The target is a thioesterase domain-containing protein from Bacillales.

Target sequence: MEPKNAVSPQFQHLMERARNTFWEYLGCEIVEAAADKVVVRLVAQQHHLNLIGIVHGGVTSSMLDNAMGVVLMLARPDDKIVTTNLNVQFVAPMQPGELYVTAEIVHQSRKMLTAIGRVTDAEGRLGTFGTGTFRVI

Starting nanobody, numbered sequentially along the chain: QVQLQESGGGLVQAGGSLRLSCAASGSISSANLMGWYRQAPGKEREFVAAITYRGITIYADSVKGRFTISRDNAKNTVYLQMNSLKPEDTAVYYCAVIDLESGNKRYWGQGTQVTVSS

Modelled complex:
């Protein structure tokens, strides 16, 4: 495995910025980073579950926003980027265990960026996907 | 405004194939997601597949490996190649377009019936 951006200064700085934030609290870990794509892993445990014992929709929504934000920040390291819209589709229930969110850049303009993401289990089964719009501030 | 025109639905025997198409007209940005949803009688509308302008694809697990989504950006047209059809695939199939630069505004087609007989 050769993640091309794993040792870049921007990637290392981003990882340092993630400490003691919602990223770390949620349990996110970058496992792949490329020019317009990232993969983030989260091991869903008891505290990630909703009242019926499946992974909380807020958890997968947060994974989407986190991963989309990271891929855009890596692409635009000198810009401050904020989420303006997140659309989430919950297409199948997800069980505790390893979850992976893959986020990819869809389009970039001067002030507006768009991304897509999907959350899968360890077998690659889709549970949640989403689209997001972000603005440079 | 965006208008969606679906075609290609019909009756097919189990194990057969069908190709749906949906042409979008009107003003949409290149930052869009085109896709397909379906609704069987008495069930909620469910996601089938989607594809971005750049060709990034997403599939529901129930169709992965059997269905292939593709698009022609010059014609603003999305296609769904449906192979190895099962009676459980019987539904009205709806084309959808999501324009990411218009705040994820979603447009729906009128639907096309797909019926898979055993």
């Amino acid at each position: 495995m050769e993640p091309k951006n794993a040792v870049s200064p921007q990637f290392q700085h981003l990882m340092e910025r993630a400490r003691n934030t919602f990223w770390e609290y949620l349990g996110c870990e970058i496992v792949e980073a490329a020019a317009d794509k990232v993969v983030v892993r989260l091991v869903a445990q008891q505290h990630h579950l909703n009242l019926i014992g499946i992974v909380h929709g807020g958890v997968t929504s947060s994974m989407l926003d986190n991963a989309m934000g990271v891929v855009l920040m890596l692409a635009r390291p000198d810009d401050k980027i904020v989420t303006t819209n997140l659309n989430v589709q919950f297409v199948a229930p997800m069980q505790p265990g390893e979850l992976y969110v893959t986020a990819e850049i869809v389009h970039q303009s001067r002030k507006m960026l768009t991304a897509i993401g999907r959350v899968t289990d360890a077998e690659g089964r889709l549970g949640t996907f989403g689209t997001g719009t972000f603005r440079v501030i | 405004q965006v208008q969606l025109q679906e075609s290609g639905g019909g009756l097919v025997q189990a194990g057969g194939s069908l190709r749906l198409s949906c042409a979008a007209s009107g003003s949409i940005s290149s930052a869009n997601l085109m896709g397909w949803y379906r609704q069987a009688p008495g069930k909620e509308r469910e996601f089938v597949a989607a594809i971005t302008y750049r060709g990034i694809t997403i599939y529901a697990d129930s169709v992965k490996g059997r269905f292939t989504i593709s698009r022609d950006n010059a014609k603003n047209t999305v296609y769904l190649q449906m192979n190895s059809l099962k009676p459980e695939d019987t539904a009205v199939y709806y084309c959808a377009v999501i324009d990411l630069e218009s705040g994820n505004k979603r447009y729906w087609g009128q639907g096309t019936q797909v019926t898979v007989s055993s």

All structures and binding effects described here are computed, not measured.

The first design carries Ile56Lys in CDR2, and the substitution is computed to be unfavorable. In the starting nanobody, Ile56 rests against Glu104 and Ile116 of the target. Lysine could in principle pair with the glutamate, but the variant has no reliably predicted binding mode. A branched hydrocarbon covering Ile116 seems to be worth more here than a possible charge pair.

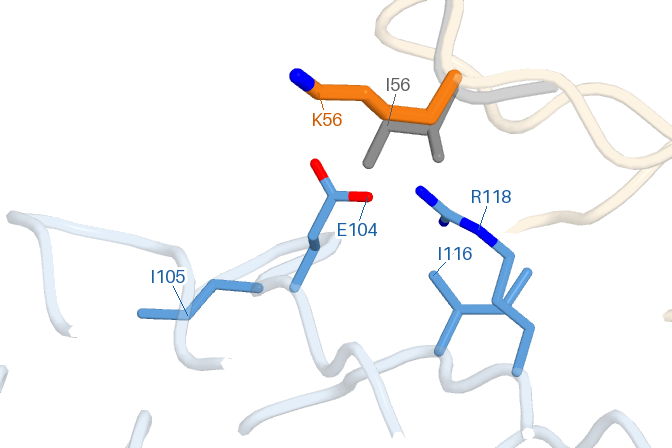
Ile56Lys is overlaid on the earlier pose near target Glu104 and Ile116, with the old side chain gray, the new one orange and target residues blue. Dashes in these pictures mark polar contacts in a single prediction; some don't hold up in repeat predictions, and the text doesn't count them.

With Leu100Ser in CDR3, the modelled interface deteriorates. Leucine lies against the target's Val106, Thr114 and Thr131, all of which offer methyl groups to a nonpolar partner. Serine is short and polar and would probably leave that surface uncovered, although the complex is too uncertain to show this directly.

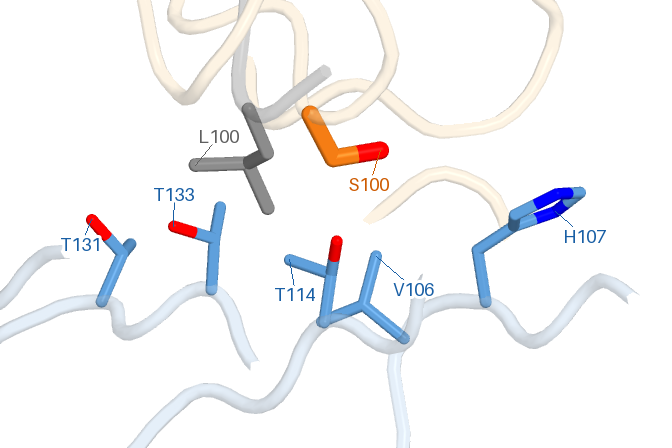
Leu100Ser is shown with target Val106, Thr114 and Thr131.

Glu101Gln, at the next CDR3 position, is computed to be unfavorable. The glutamate forms a hydrogen bond to target His107 and leans on Met112. Glutamine keeps nearly the same shape, yet no dependable pose emerges, which suggests that the negative charge or the second acceptor oxygen matters.

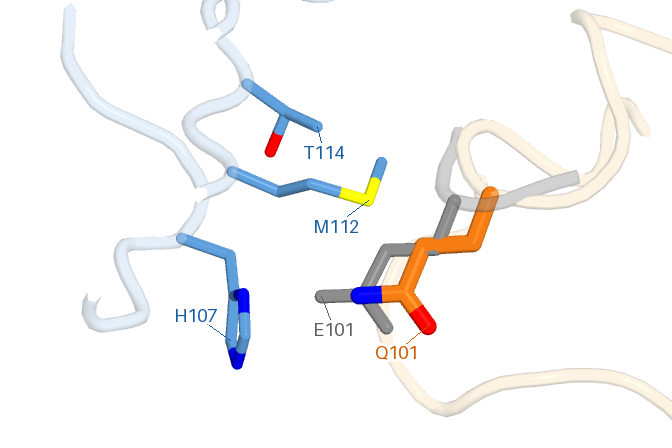
Glu101Gln is shown with target His107 and Met112.

The next design makes the CDR2 substitution Arg54Lys, and the modelled interface improves. Lysine retains both the salt bridge to target Asp36 and the hydrogen bond to the backbone of Ile105. It gives up arginine's contact with target Val106, and the binder's Arg106 loses a hydrogen bond to target Asn87. These losses do not explain the gain. Lys54 is carried forward in the parent sequence, the best design so far, on which each new one is built.

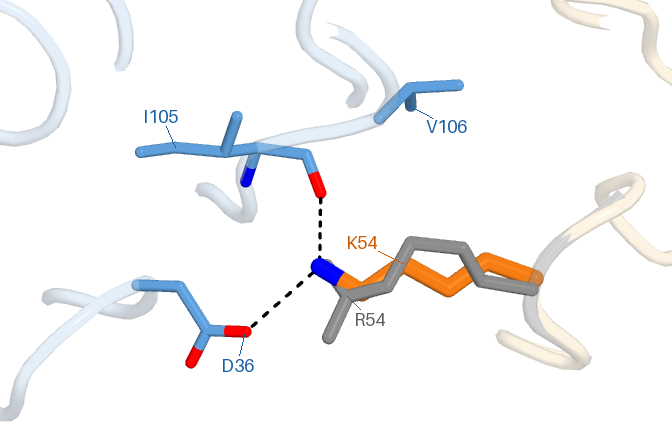
Arg54Lys is shown with target Asp36, Ile105 and Val106.

Shortening a CDR2 side chain by Ile58Val is computed to be unfavorable. Ile58 fits against a hydrophobic patch formed by the target's Ile116, Leu126 and Phe129. Valine is only one carbon smaller, but the nanobody can no longer be placed with confidence. The patch appears to need the full reach of isoleucine.

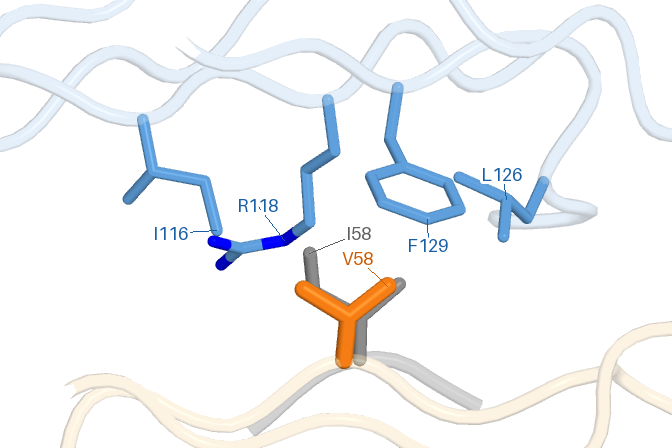
Ile58Val is shown with target Ile116, Leu126 and Phe129.

When CDR3 receives Asn104Thr, the modelled interface deteriorates sharply. The asparagine hydrogen-bonds to target Asn85 and Thr131 while lying against Asn85 and Asn87. Threonine is also polar, but it branches close to the backbone and its hydroxyl has less reach than the amide. It may be unable to bridge the same partners, though no reliable pose is available to check this.

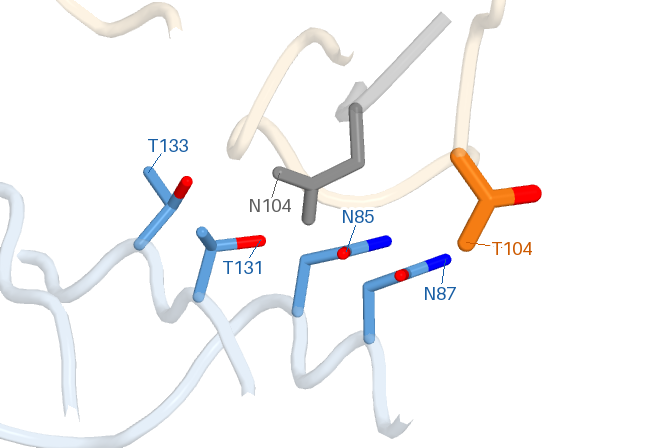
Asn104Thr is overlaid on the earlier pose near target Asn85, Asn87 and Thr131.

Ile98Thr, also in CDR3, is computed to be strongly favorable. Neither residue makes a persistent contact with the target. The one new interaction lies elsewhere, a hydrogen bond from the binder's framework residue Asp61 to the backbone of target Leu126. The effect may therefore be indirect, perhaps through the way the loop sits, but the contacts do not establish a cause. Thr98 joins the parent sequence.

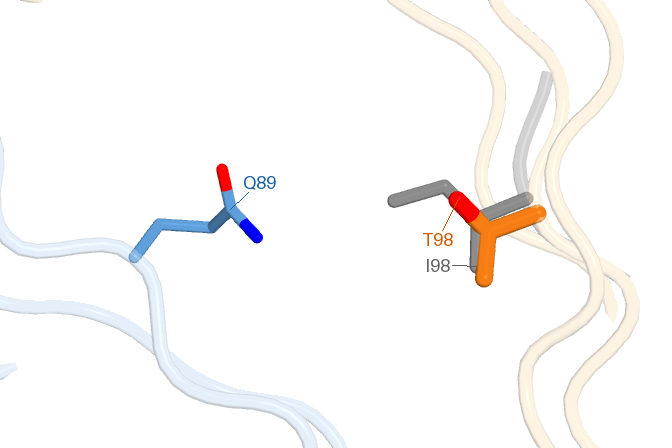
Ile98Thr is shown with target Gln89.

The following design combines Lys54Asn and Thr57Tyr in CDR2 with Arg106Leu in CDR3, and the modelled interface improves. Asn54 gives up the salt bridge to target Asp36, but hydrogen-bonds to the backbone of both Ile105 and Val106 and also rests on Val106. A short amide is well suited to the backbone groups of a strand.

Position 57 has no lasting target contact before or after. The binder's Arg106, which in the current parent bonds to target Asn87 and Gln89, gives way to a leucine with no regular partner. Elsewhere, binder Ala31 gains contact with target Thr114, and binder Ile58 with target Arg118. No single substitution can be credited, and all three enter the parent sequence.

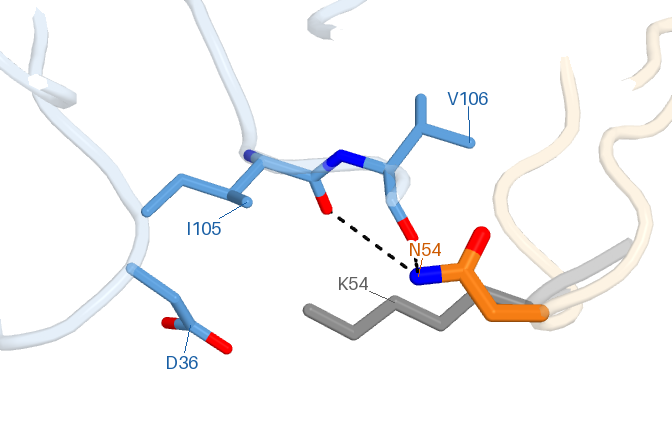
Lys54Asn is shown with target Asp36, Ile105 and Val106.

Thr52Asp in CDR2 is computed to be strongly unfavorable. Threonine sits against the target's Val106 and Ile116, two nonpolar side chains. Aspartate would bring a charge to that surface, where it would shed water without an obvious partner in return. That cost is a plausible reason why the variant finds no convincing pose.

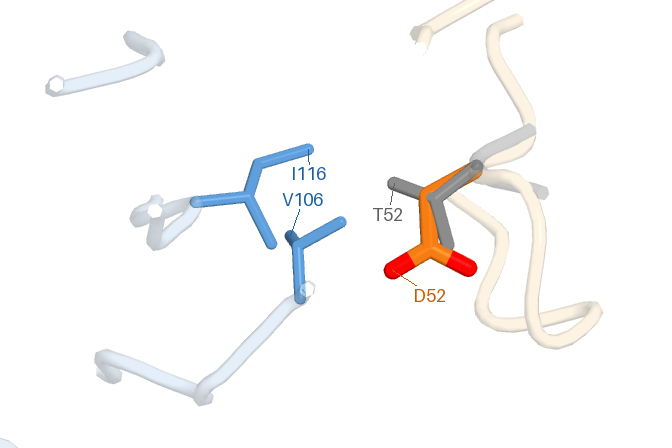
Thr52Asp is overlaid on the earlier pose near target Val106 and Ile116.

The modelled interface also deteriorates markedly with Ile58Ala. In this parent, the isoleucine touches target Arg118 as well as Ile116, Leu126 and Phe129. Alanine's lone methyl group could hardly span them, and the binding mode becomes uncertain. Taken with the valine result, this suggests that the position needs enough hydrocarbon to fill the patch.

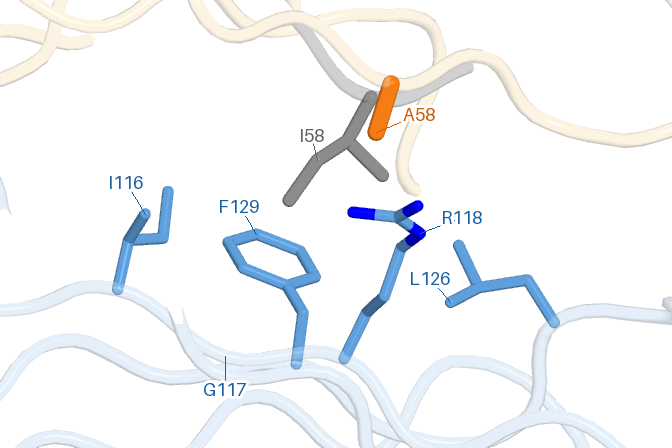
Ile58Ala is overlaid on the earlier pose near target Ile116, Arg118, Leu126 and Phe129.

Returning to CDR3, Leu100Asp is computed to be highly unfavorable. Leucine now lies on target Thr114 and Thr131, and its backbone forms a hydrogen bond to Thr133. The aspartate variant yields no trustworthy complex. As with serine, a shorter polar group probably cannot replace the nonpolar contact, and burying a charge would add a further penalty.

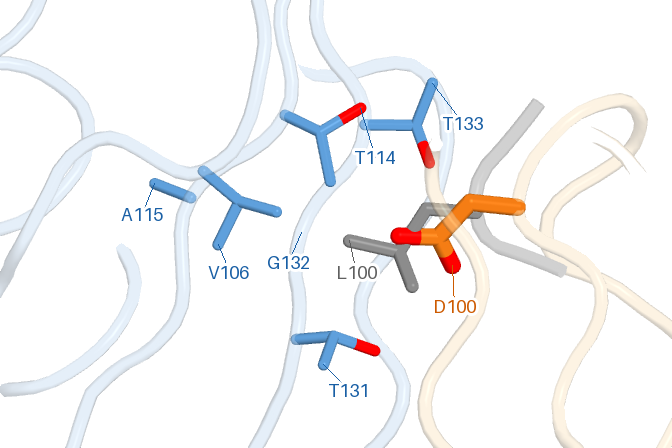
Leu100Asp is shown with target Thr114, Thr131 and Thr133.

In the design bearing Asn104Lys, the modelled interface deteriorates. The asparagine's hydrogen bonds to target Asn85 and Thr131 disappear, and lysine makes no sustained contact in their place. Binder Ala31 also loses touch with target Thr114. A long, charged chain that can only donate hydrogen bonds seems a poor substitute for a compact amide that both donates and accepts them.

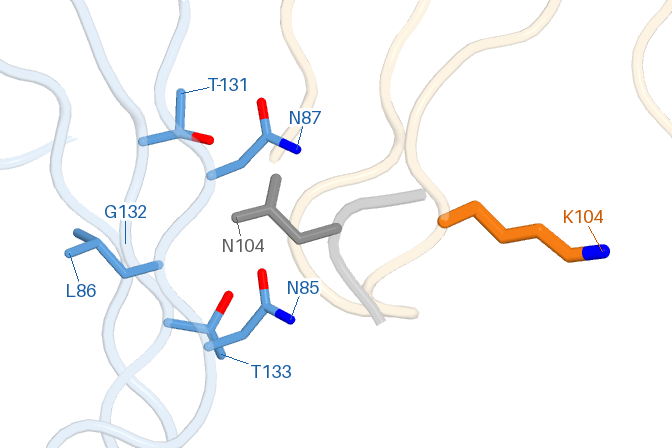
Asn104Lys is shown with target Asn85, Asn87 and Thr131.

Asn54Ser in CDR2 is computed to be very unfavorable. Serine only grazes target Val106 and makes neither of the backbone hydrogen bonds to Ile105 and Val106, while the contact between binder Ala31 and target Thr114 is again lost. Arginine, lysine and asparagine all reach the Ile105 backbone, so serine is probably too short. This single substitution supports a role for Asn54 in the parent, without showing that it caused the earlier combined gain.

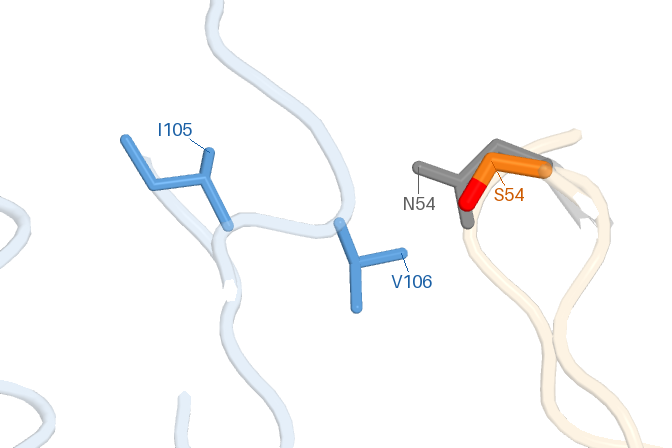
Asn54Ser is shown with target Ile105 and Val106.

With Asn104Met, the modelled interface deteriorates. Methionine spreads across the target's Asn85, Asn87, Thr131, Gly132 and Thr133, but the asparagine's hydrogen bonds are gone, and binder Leu33 no longer meets target Ile116. Touching more residues is not enough. The threonine, lysine and methionine results together suggest that this polar site selects for the particular geometry of the amide.

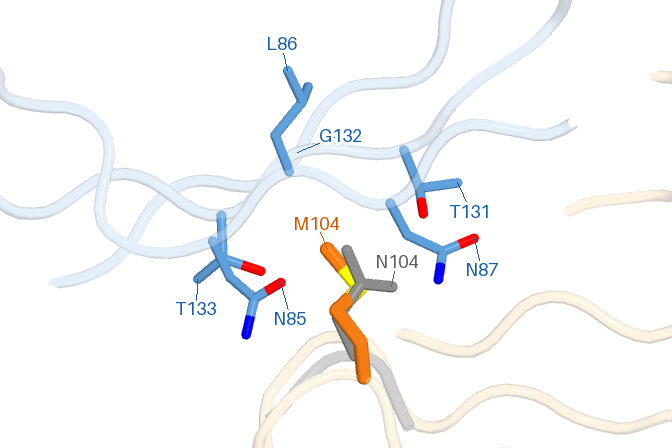
Asn104Met is shown with target Asn85, Asn87, Thr131 and Thr133.

Placing methionine at another CDR3 position, Leu100Met, is computed to be favorable. It keeps the contacts with target Thr114 and Thr131 and the backbone hydrogen bond to Thr133. It also reaches Val106, which leucine touched at the start but no longer does in this parent. The longer, flexible, nonpolar chain probably follows this surface more closely, and Met100 becomes part of the parent sequence.

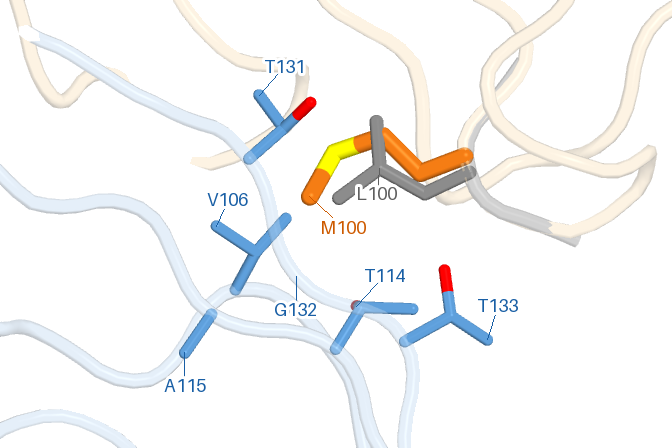
Leu100Met is shown with target Val106, Thr114, Thr131 and Thr133.

Ile58His and Tyr59Arg in CDR2 are next made together with Glu101Asp in CDR3, and the modelled interface deteriorates severely. No pose can be assigned with confidence. Histidine puts a polar ring where isoleucine covered the target's hydrophobic patch. Arginine replaces a tyrosine that only brushed target Leu126, and aspartate shortens a side chain that rested on target Met112. Earlier designs make position 58 a reasonable suspect, but the three effects cannot be separated.

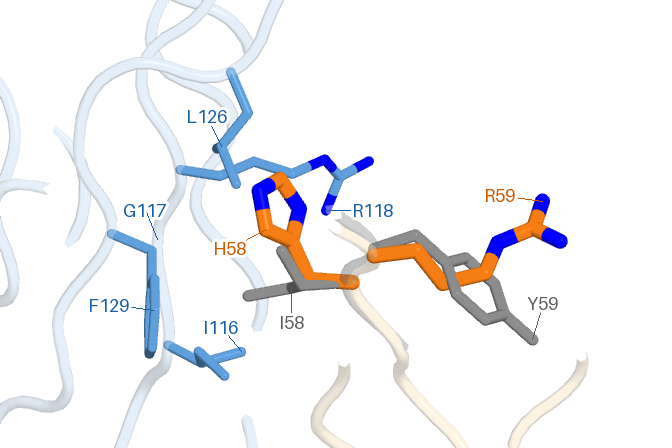
Ile58His and Tyr59Arg are overlaid on the earlier pose near target Ile116, Arg118, Leu126 and Phe129.

Met100Val is computed to be unfavorable. Valine still meets target Thr114 and Thr131, but loses the Val106 contact and the backbone hydrogen bond to Thr133. Binder Leu33 also parts from target Ile116. Nonpolar character alone therefore seems insufficient at this position: methionine outperforms both leucine and valine, which points to a need for length as well.

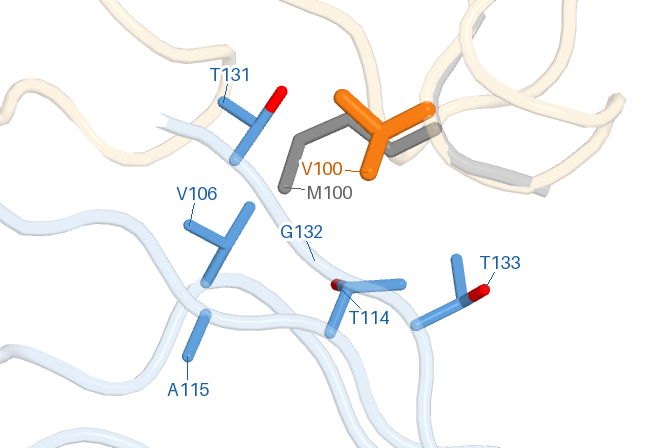
Met100Val is shown with target Val106, Thr114, Thr131 and Thr133.

Gly103Asp in CDR3 is computed to be essentially neutral. Both residues make only glancing contact with target Asn85. Nearby, binder Asn104 trades its packing against target Asn87 for a backbone hydrogen bond to it. Binder Leu33 gains contact with target Thr131, and binder Tyr37 forms a hydrogen bond to target Gln89. These rearrangements bring no clear net benefit, so the parent sequence keeps Gly103.

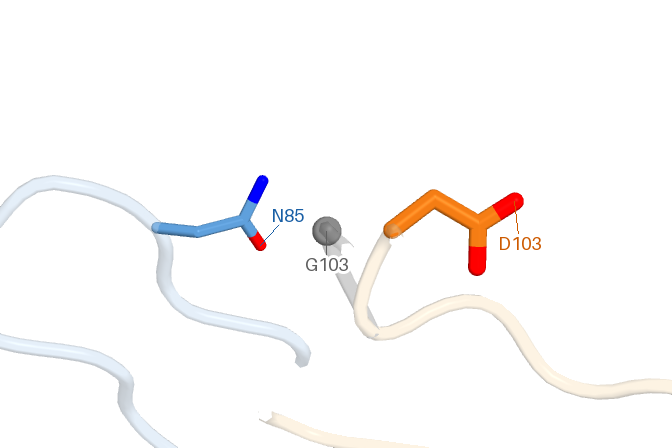
Gly103Asp is shown with target Asn85.

The best design overall is the one obtained with Leu100Met. It differs from the starting nanobody by Arg54Asn, Thr57Tyr, Ile98Thr, Leu100Met and Arg106Leu. Its interface is modelled with confidence and is predicted to be much better than the original.

Final sequence: QVQLQESGGGLVQAGGSLRLSCAASGSISSANLMGWYRQAPGKEREFVAAITYNGIYIYADSVKGRFTISRDNAKNTVYLQMNSLKPEDTAVYYCAVTDMESGNKLYWGQGTQVTVSS

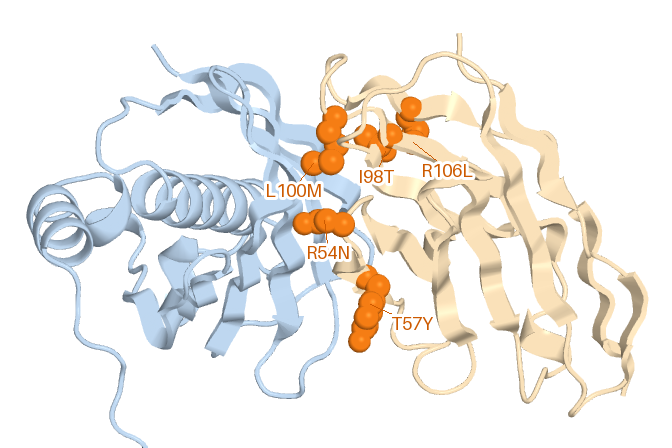
The final complex is shown with the target pale blue, the binder pale orange and the side chains that differ from the start as orange spheres.

Against this target, the predictions favor close nonpolar coverage of the strands, supported by well-placed hydrogen bonds. Binder Ile58 covers the target's Ile116, Leu126 and Phe129, with Leu33, Thr52 and Ile56 also meeting Ile116 and framework Phe47 lying on Val91, Leu126 and Phe129. Binder position 100 does best with a long nonpolar side chain, methionine, spanning target Val106, Thr114 and Thr131.

Among the polar positions, the predictions favor Asn54 for the backbone of target Ile105 and Val106, Asn104 for target Asn85 and Thr131, and glutamate over glutamine at 101, beside target Met112. Threonine is preferred to isoleucine at 98, although it makes no steady contact. The changes to avoid are introducing charge at binder positions 52, 56 or 100, shortening the side chains at 58 or 100, cutting position 54 down to serine, and giving up the amide at 104, even for broader packing.